# Changing a nanobody against a bacterial GIY-YIG domain protein

The target is a bacterial GIY-YIG domain-containing protein: MAYTVYVLKDELKNTYTGYTSDLERRIWEHNNKITRSTRKGKNWKVVYTKEFEIKSEALKYEQFLKSGKGRELLKSWGVV

The starting nanobody, numbered sequentially along its chain: QVQLQESGGGTVQPGGSLKLSCSAAPEETGFIRAMGWFRQAPGQEREFVAGIKWKDGSTYYADSVKGRFTISRDNAMNAVYLQMNSVKAEDTAVYYCAALIVPPGGRRPILESYWGQGTQVTVSS

This is the structural model for those sequences.
């Protein structure tokens, strides 16, 4: 079972970082406004992914990308 | 540029059935990750109805339509269908086809949603 850490960006330049074992379903959930963190965003686009085989490693990487250093790294890559 | 063509909307009596169709252009074959349907009733926000993953055909539904609507696909035609059974007045809405597609060339964004123009479904006696 694979886990994907992902970053979304909407038309208003809002961003969201999460992880999932089912990326396509998760993106539909974000666009359906079911998810509280992304409820007000529109047309979420995936701008970054990284896959992991181990859930705890995906969680650690997700937490890193949510940190100040992780956000700076995403900006330096031109992702966000 | 992905373009989605929807058809099949119309007026249907409560308890009746209607089938919606949507297709993507042939050049997008191999890039589709999922297709599905959203709907928007007057004065309300757009809501998810049903989706299908392209690789393995897994389906998922909003609770409000589960057991009444069935989503299906035709991979060769890049098409998705929504069979609407036992329709209710609350199903009246503009139905939008959506596709989740990997843009060619590795450019950002790496996965995007594309939307059709919508087709009206009206449930009335």
């Amino acid at each position: 079972m694979a886990y994907t850490v992902y970053v979304l960006k909407d038309e208003l330049k809002n961003t969201y970082t999460g992880y999932t074992s089912d990326l396509e379903r998760r993106i539909w959930e974000h666009n359906n406004k079911i998810t509280r963190s992304t409820r007000k965003g529109k047309n979420w686009k995936v701008v970054y992914t990284k896959e992991f085989e181990i859930k705890s490693e995906a969680l650690k990487y997700e937490q890193f990308l949510k940190s100040g250093k992780g956000r700076e790294l995403l900006k330096s890559w031109g992702v966000v | 540029q992905v373009q989605l063509q929807e058809s099949g909307g119309g007026t249907v009596q409560p308890g009746g059935s209607l089938k919606l169709s949507c297709s993507a252009a042939p050049e997008e074959t191999g890039f589709i990750r999922a297709m599905g349907w959203f709907r928007q009733a007057p004065g309300q926000e757009r809501e998810f109805v049903a989706g299908i993953k392209w690789k393995d055909g897994s389906t998922y539904y909003a609770d409000s339509v589960k057991g009444r609507f069935t989503i299906s696909r035709d991979n060769a035609m890049n098409a998705v269908y929504l069979q609407m059974n036992s329709v209710k007045a609350e199903d009246t809405a503009v139905y939008y086809c959506a596709a989740l597609i990997v843009p060619p060339g590795g450019r950002r964004p790496i996965l995007e949603s594309y939307w059709g123009q919508g087709t009206q479904v009206t449930v009335s006696s």

All structures and binding changes here are computational predictions, not experimental observations.

## The target's Lys45 to Thr49 strand and neighbouring helix

Step 1. M35A+I110E is predicted to yield a looser binder. The binder's Met35, in CDR1, only grazes target Trp28, while Ile110, in CDR3, hydrogen-bonds backbone to backbone with target Val46 and lies against Val47, Tyr48 and Thr49. The variant has no reliable docking arrangement. A charge on that largely nonpolar stretch may be costly, but the changes can't be separated. The starting design remains the running best.

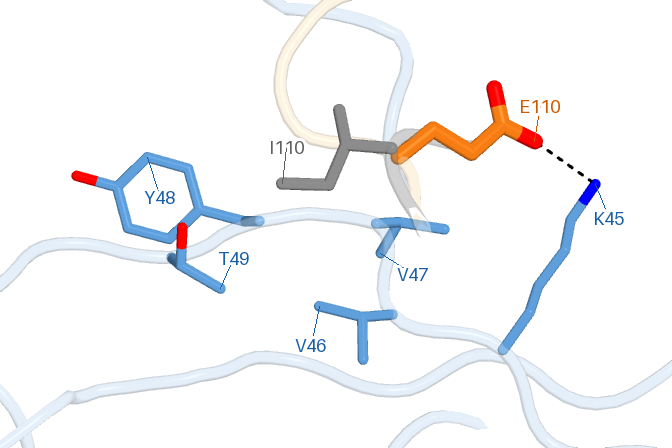
I110E beside target Lys45 through Thr49, with the old side chain gray, the new one orange and target residues blue. In every panel, a dashed line is a polar contact in that particular model; a bond that most other predictions lack is treated as absent in the text.

Step 2. The Y60F+L111I variant is expected to gain affinity. In CDR2, Phe60 keeps the tyrosine's packing against target Arg25 and Trp28 but gives up its hydrogen bond to Trp28. In CDR3, Ile111 keeps the backbone bond and packing with target Val46 and loses Leu23. The binder's framework also loses contacts with target Asn31 and Asn32, so the contacts don't explain the gain. Both changes carry forward.

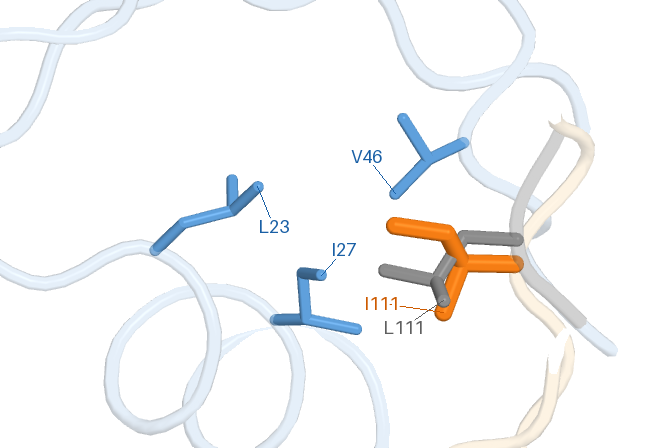
L111I with target Leu23, Ile27 and Val46.

Step 3. My read of the prediction for M35I: probably no real difference. Either hydrophobic side chain just brushes target Trp28. The binder's Phe48 regains a backbone hydrogen bond to target Asn32, while its Ala98 loses Trp28 and its Ser113 loses Asn31, which may roughly cancel out. Met35 stays.

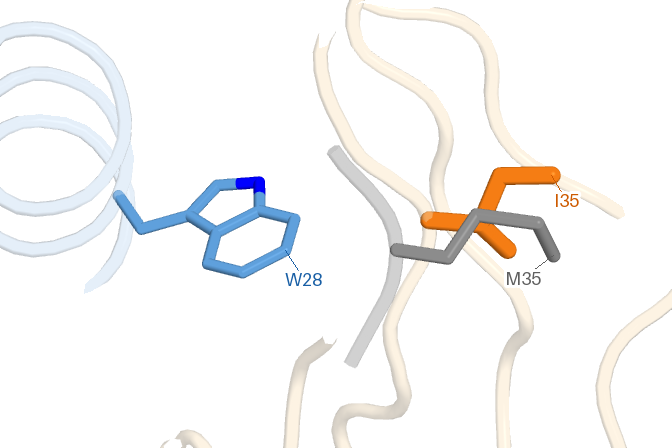
M35I next to target Trp28.

Step 4. S113T is an affinity-enhancing change in the modelled complex. The binder's CDR3 Ser113, hydrogen-bonded to target Asn31 in the starting design, becomes a threonine in light contact with Ile27, Trp28, Asn31, Asn43 and Trp44. Binder Phe48 recovers its backbone bond to target Asn32, and binder Trp115 now rests on Asn31. The extra methyl may fill space or steady the loop while preserving a hydroxyl. Thr113 joins the running best.

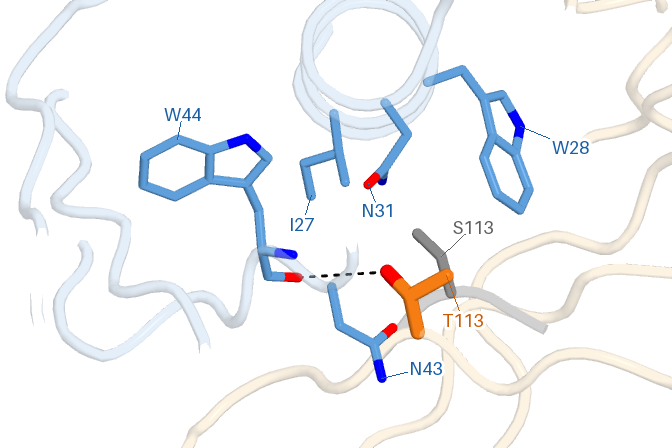
S113T among target Ile27, Trp28, Asn31, Asn43 and Trp44.

## CDR3 and CDR1 around target Trp28

Step 5. Going by the prediction, A99V+P103L+R107K makes the binder superior to the running best. All three lie in CDR3. Position 99 only skims target Trp28, and 103 and 107 make no lasting contact, before or after. Their neighbours do change: binder Arg108 picks up target Tyr48 and Trp77, and Ile110 picks up Lys45, although binder Glu45 loses target Arg36. I suspect the loop settles differently, but no single change can take the credit. All three are kept.

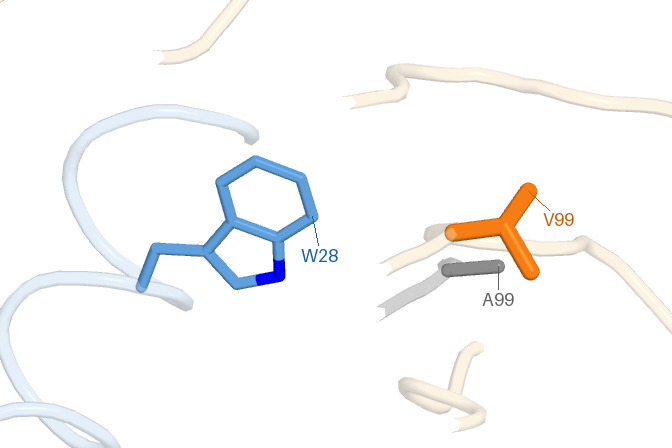
A99V near target Trp28.

Step 6. A34L+G36D+P109V yields a far looser binder in the model, with no dependable pose. In CDR1, Ala34 sits against target Glu24 and Trp28, and Gly36 lies at the edge of Trp28. CDR3's Pro109 grazes target Val46 and Val47. Leucine and aspartate may crowd a close fit around the tryptophan, and losing proline could loosen the loop. None is kept.

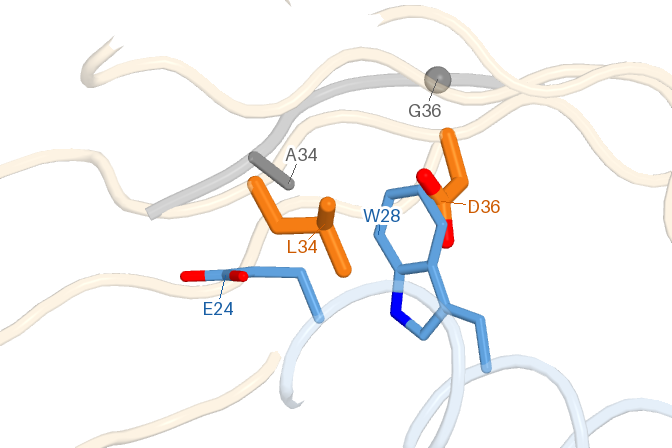
A34L and G36D with target Glu24 and Trp28, the variant superimposed on the earlier design's pose.

Step 7. The G36F+P109E variant is predicted to lose a great deal of affinity, and again the model can't place it with confidence. The binder's Gly36 and Pro109 make only faint contacts, so their value may be structural: glycine leaves room near target Trp28, and proline restricts the backbone near the target strand. Either change could be responsible, and both are dropped.

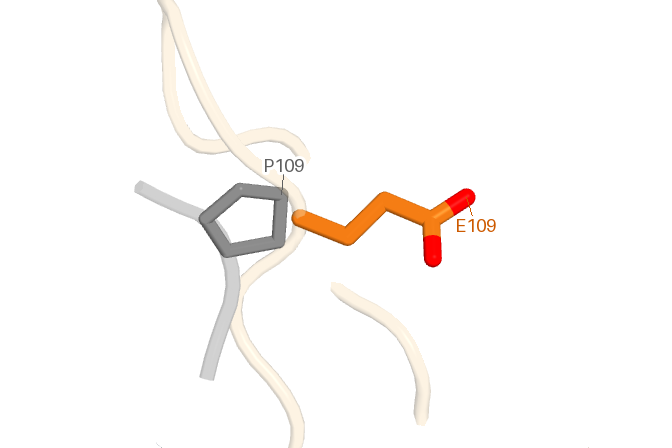
P109E, with the variant superimposed on the earlier design's pose and no target residue close enough to draw.

Step 8. Here's how I read the prediction for L100V+I111D: probably a large loss in affinity. The binder's Leu100 spans target Glu24, Ile27 and Trp28 on the helix, and Ile111 lies against Val46 on the strand. No trustworthy pose remains. Valine shortens one hydrophobic contact and aspartate puts a charge into the other, so both are plausible culprits. The running best stands.

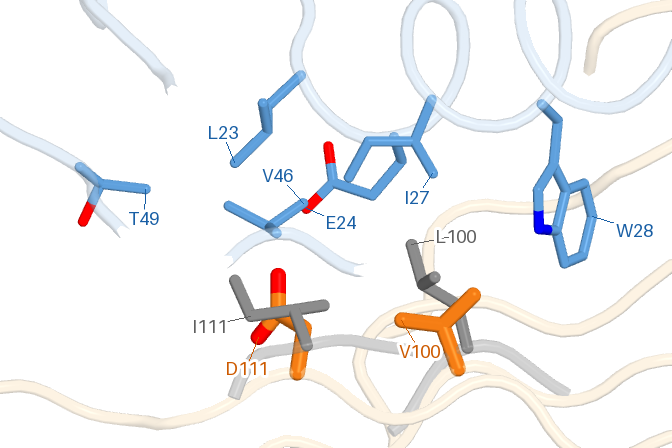
I111D and L100V with target Leu23, Glu24, Ile27, Trp28, Val46 and Thr49, the variant superimposed on the earlier design's pose.

Step 9. R33K is computed to be an affinity-reducing change. The binder's CDR1 Arg33 packs against target Glu24 and forms a salt bridge with it. Lysine does both too, and binder Phe38 even gains target Asn32, so the contacts don't account for the loss. Arginine's flat guanidinium group may simply pair better with the carboxylate. Arg33 stays.

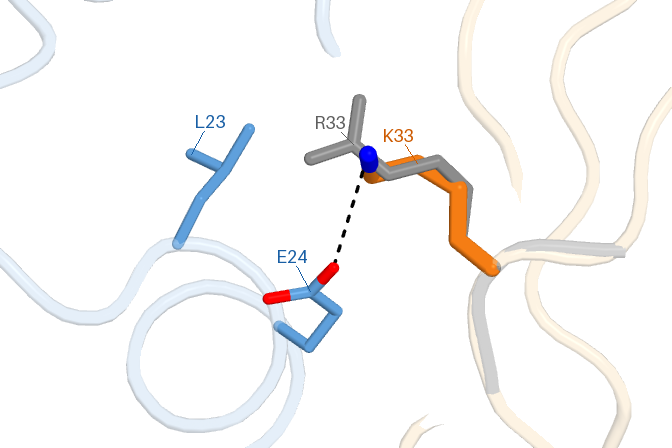
R33K beside target Leu23 and Glu24.

## CDR3 along the target's strand and Trp77

Step 10. R108S should, by the model, make the binder superior to the running best. The binder's Arg108 lies across target Tyr48 and Trp77. Serine keeps Tyr48 and adds a hydrogen bond to the backbone of Thr49, while binder Lys107 takes over the contact with Trp77. A small polar side chain seems to let the loop lie closer to the strand. Ser108 carries forward.

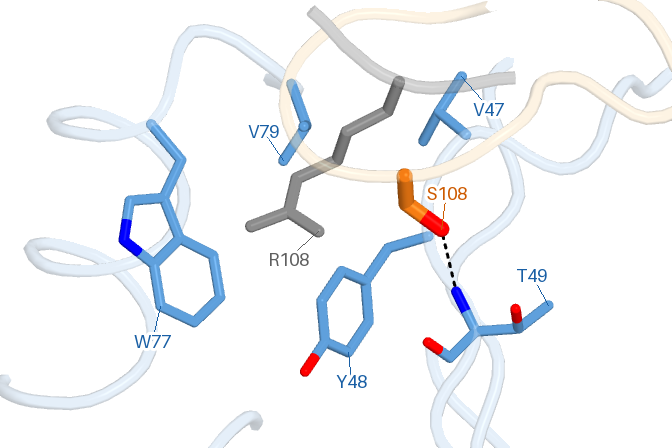
R108S with target Val47, Tyr48, Thr49, Trp77 and Val79.

Step 11. S108I yields a much looser predicted binder. Isoleucine touches target Tyr48, Trp77 and Val79, which looks like a good hydrophobic match. However, the serine's hydrogen bond to the Thr49 backbone disappears, and binder Lys107 loses Trp77. Taken with the arginine result, this suggests that the bond and room for the neighbour matter more than extra packing. Ser108 is retained.

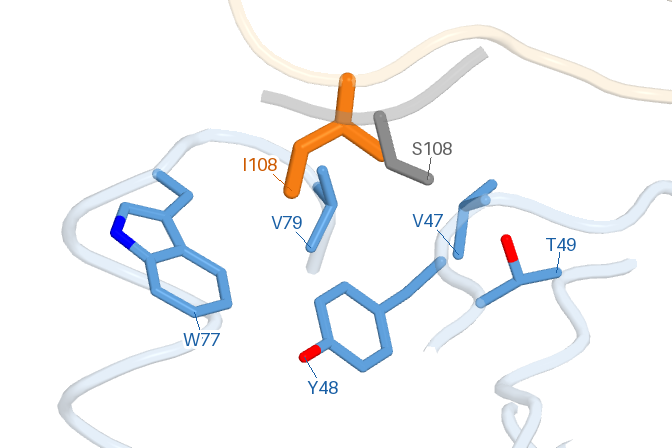
S108I with target Val47, Tyr48, Thr49, Trp77 and Val79.

Step 12. The I111A variant is expected to lose affinity heavily. The binder's Ala111 preserves the backbone hydrogen bond and some packing with target Val46, and binder Asp or Glu chemistry next door still applies, with Glu112 gaining a salt bridge to target Lys45. Nothing in those contacts signals a loss. My inference is that a lone methyl leaves a gap where isoleucine buried nonpolar surface. Ile111 stays.

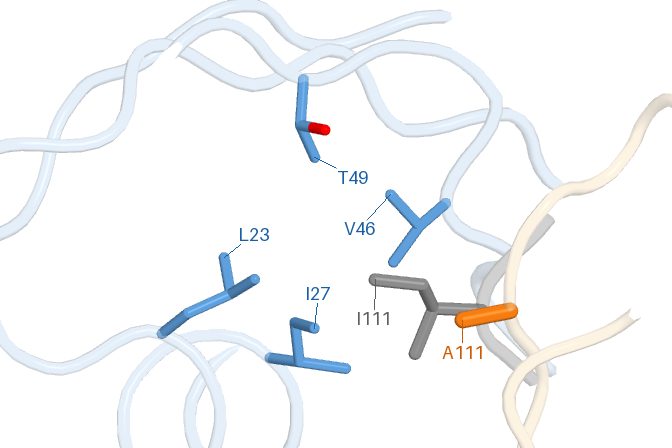
I111A with target Leu23, Ile27, Val46 and Thr49.

## The binder's face against the Glu24 to Trp28 helix

Step 13. My take on the prediction for F60Y: probably a loss in affinity. The binder's Phe60 rests on target Arg25 and Trp28, whereas the restored tyrosine keeps only Arg25. Binder Thr113 loses a hydrogen bond it has been making to Trp28, and Ile110 loses target Val47, though Ile111 gains Ile27. The hydroxyl may shift the ring unfavorably, which suggests Y60F contributed in step 2. Phe60 is kept.

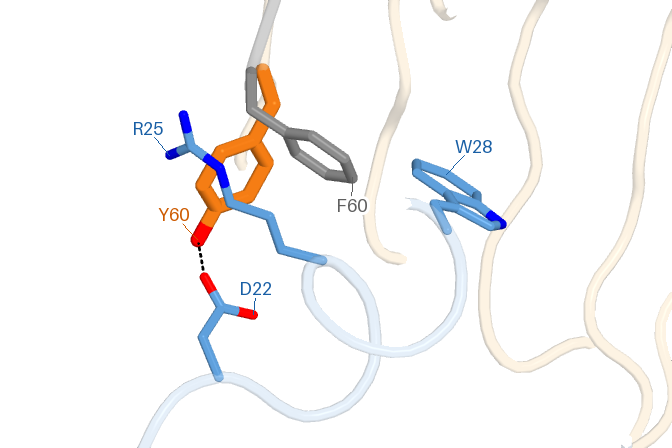
F60Y with target Asp22, Arg25 and Trp28.

Step 14. F60Y+S108R is a strongly affinity-reducing change in the modelled complex. The binder's Tyr60 again misses target Trp28. Arg108 trades the bond to the Thr49 backbone for packing on Trp77, while binder Lys107 loses Trp77 and Ile110 loses Val47. A salt bridge from binder Glu112 to target Lys45 apparently can't compensate. Each reversal is unfavorable by itself in the earlier comparisons, so the costs seem to add. Neither is kept.

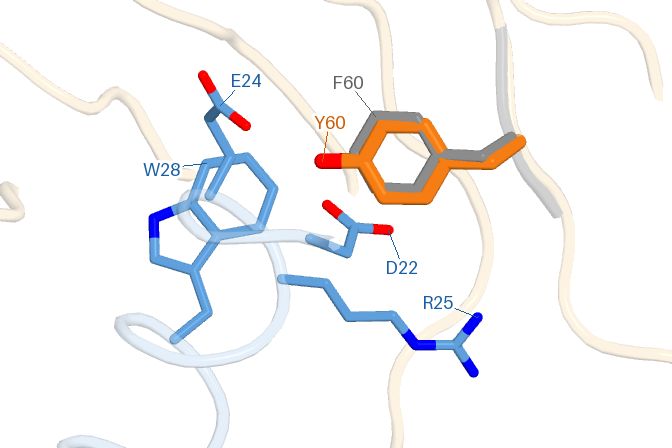
F60Y with target Asp22, Glu24, Arg25 and Trp28, the old binder superimposed on the new pose.

Step 15. M35F is predicted to make the binder inferior to the running best. Phenylalanine only grazes target Trp28, as methionine does, but its surroundings shift. Binder Lys53 switches its salt bridge from target Asp22 to Glu24, and Thr113 loses its bond to Trp28. Binder Arg46 and Phe48 gain contacts with target Asn32 and Arg25, respectively. Since isoleucine is tolerated here, the rigid ring may be too bulky. Met35 remains.

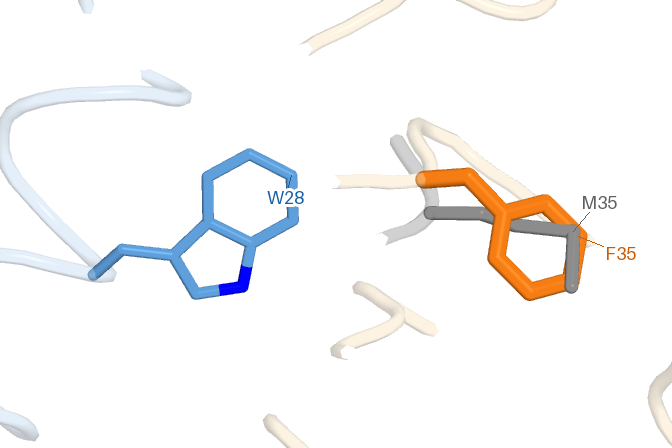
M35F next to target Trp28.

Step 16. L100G yields a far looser binder in the prediction, and no convincing pose survives. Glycine removes the binder side chain that covers target Glu24, Ile27 and Trp28, and it makes CDR3 more flexible. Made alone, this change marks Leu100 as a likely anchor, and it fits the loss seen when valine is one of the changes in step 8. Leu100 stays.

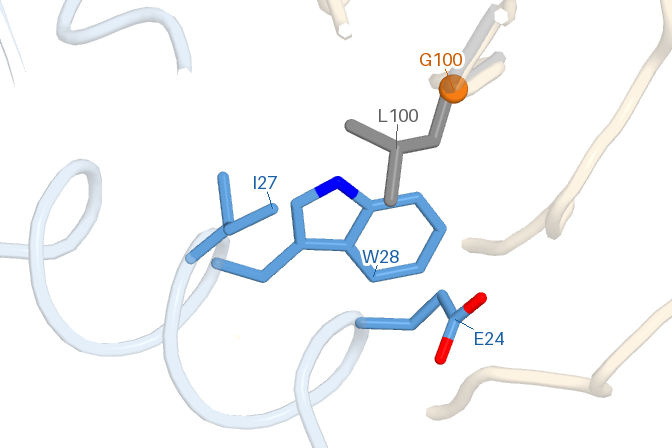
L100G with target Glu24, Ile27 and Trp28.

## CDR3 beside target Asn43 to Val47

Step 17. The I111L variant is expected to keep about the affinity of the running best. Leucine holds the same backbone bond and packing with target Val46 and also reaches Ile27, while binder Glu45 gains target Lys33. Set against alanine, this suggests hydrophobic bulk matters more than branching, and it points to Y60F as the likelier source of step 2's gain. Ile111 remains in place.

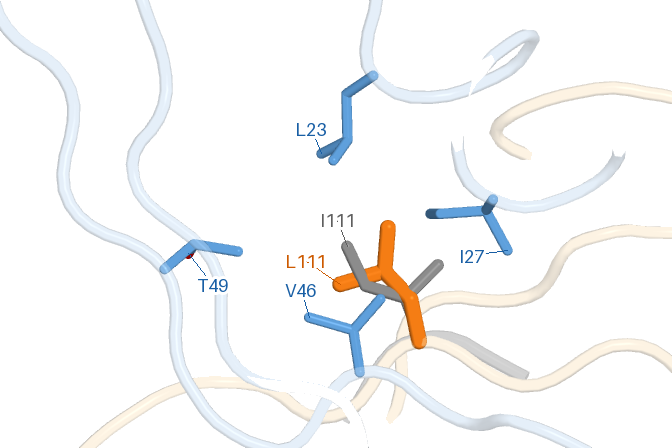
I111L with target Leu23, Ile27, Val46 and Thr49.

Step 18. My reading of the model on G36N+I110L: probably a large loss in affinity. The binder's Gly36 lies close to target Trp28 and its Ile110 rests on Val47, but the variant can't be docked reliably. Leucine is a mild substitution, and every variant replacing Gly36 has fared badly, so I suspect the asparagine. Gly36 is never changed alone, however, so that remains an inference. Both changes are dropped.

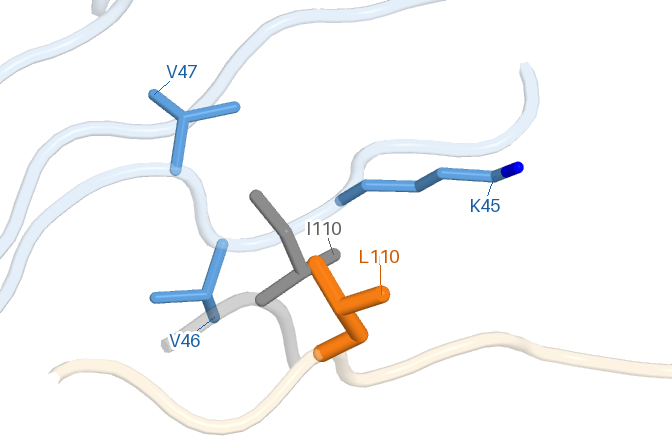
I110L with target Lys45, Val46 and Val47.

Step 19. G106T+E112D is an affinity-enhancing change according to the model. In CDR3, Gly106 has no lasting contact, whereas threonine brushes target Trp77, Gly78 and Val79. Asp112 keeps the glutamate's packing against target Lys45 and adds a hydrogen bond to Asn43, perhaps because its shorter side chain places the carboxylate better. The binder's framework Glu45 and Glu47 now meet target Lys33, and Ser108 gains a further bond to Thr49. The credit can't be divided, and both changes carry forward.

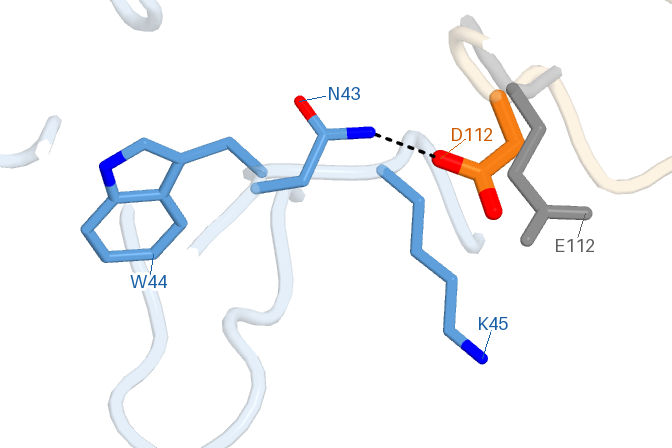
E112D with target Asn43, Trp44 and Lys45.

## The whole interface

The overall best design comes from step 19 and carries Y60F+A99V+P103L+G106T+R107K+R108S+L111I+E112D+S113T. It is predicted to bind far better than the starting nanobody, with a confidently modelled interface.

Its sequence: QVQLQESGGGTVQPGGSLKLSCSAAPEETGFIRAMGWFRQAPGQEREFVAGIKWKDGSTFYADSVKGRFTISRDNAMNAVYLQMNSVKAEDTAVYYCAVLIVLPGTKSPIIDTYWGQGTQVTVSS

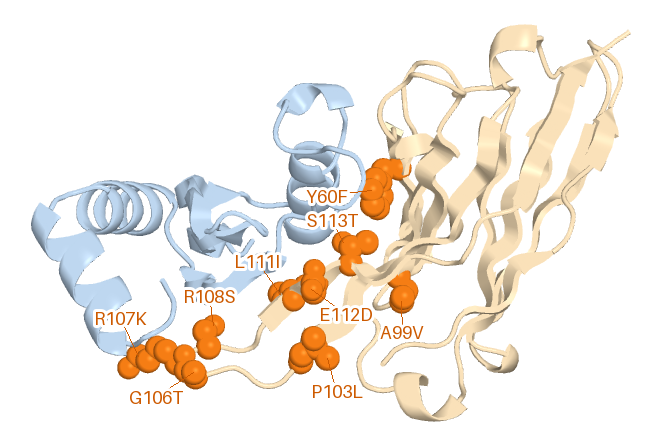
The whole final complex, with the target pale blue, the binder pale orange and side chains that differ from the start as orange spheres.

On the target's helix, the predictions favor a close, mostly nonpolar cover for Trp28, supplied by the binder's Ala34, Phe38, Phe48, Phe60, Ala98 and Leu100. Leucine at 100 appears to be an anchor, phenylalanine is preferred to tyrosine at 60, and threonine at 113 adds a hydrogen bond to Trp28. Complementary charges border this patch: binder Arg33, favored over lysine, pairs with target Glu24, binder Lys53 with target Asp22, and binder Glu47 with target Lys33.

Along the target's strand, the predictions favor isoleucine or leucine at binder position 111, bonded backbone to backbone with Val46, and a small polar serine at 108 that can bond to Thr49. Binder Ile110 covers target Val47, Lys107 rests on Tyr48 and Trp77, and Asp112 reaches Asn43 and Lys45.

They argue against stripping the side chain at binder position 100 or 111, adding bulk at 108, or putting an aromatic ring at 35. Replacing Ala34, Gly36, Pro109 or Ile110 also looks risky, though that evidence comes only from combined changes.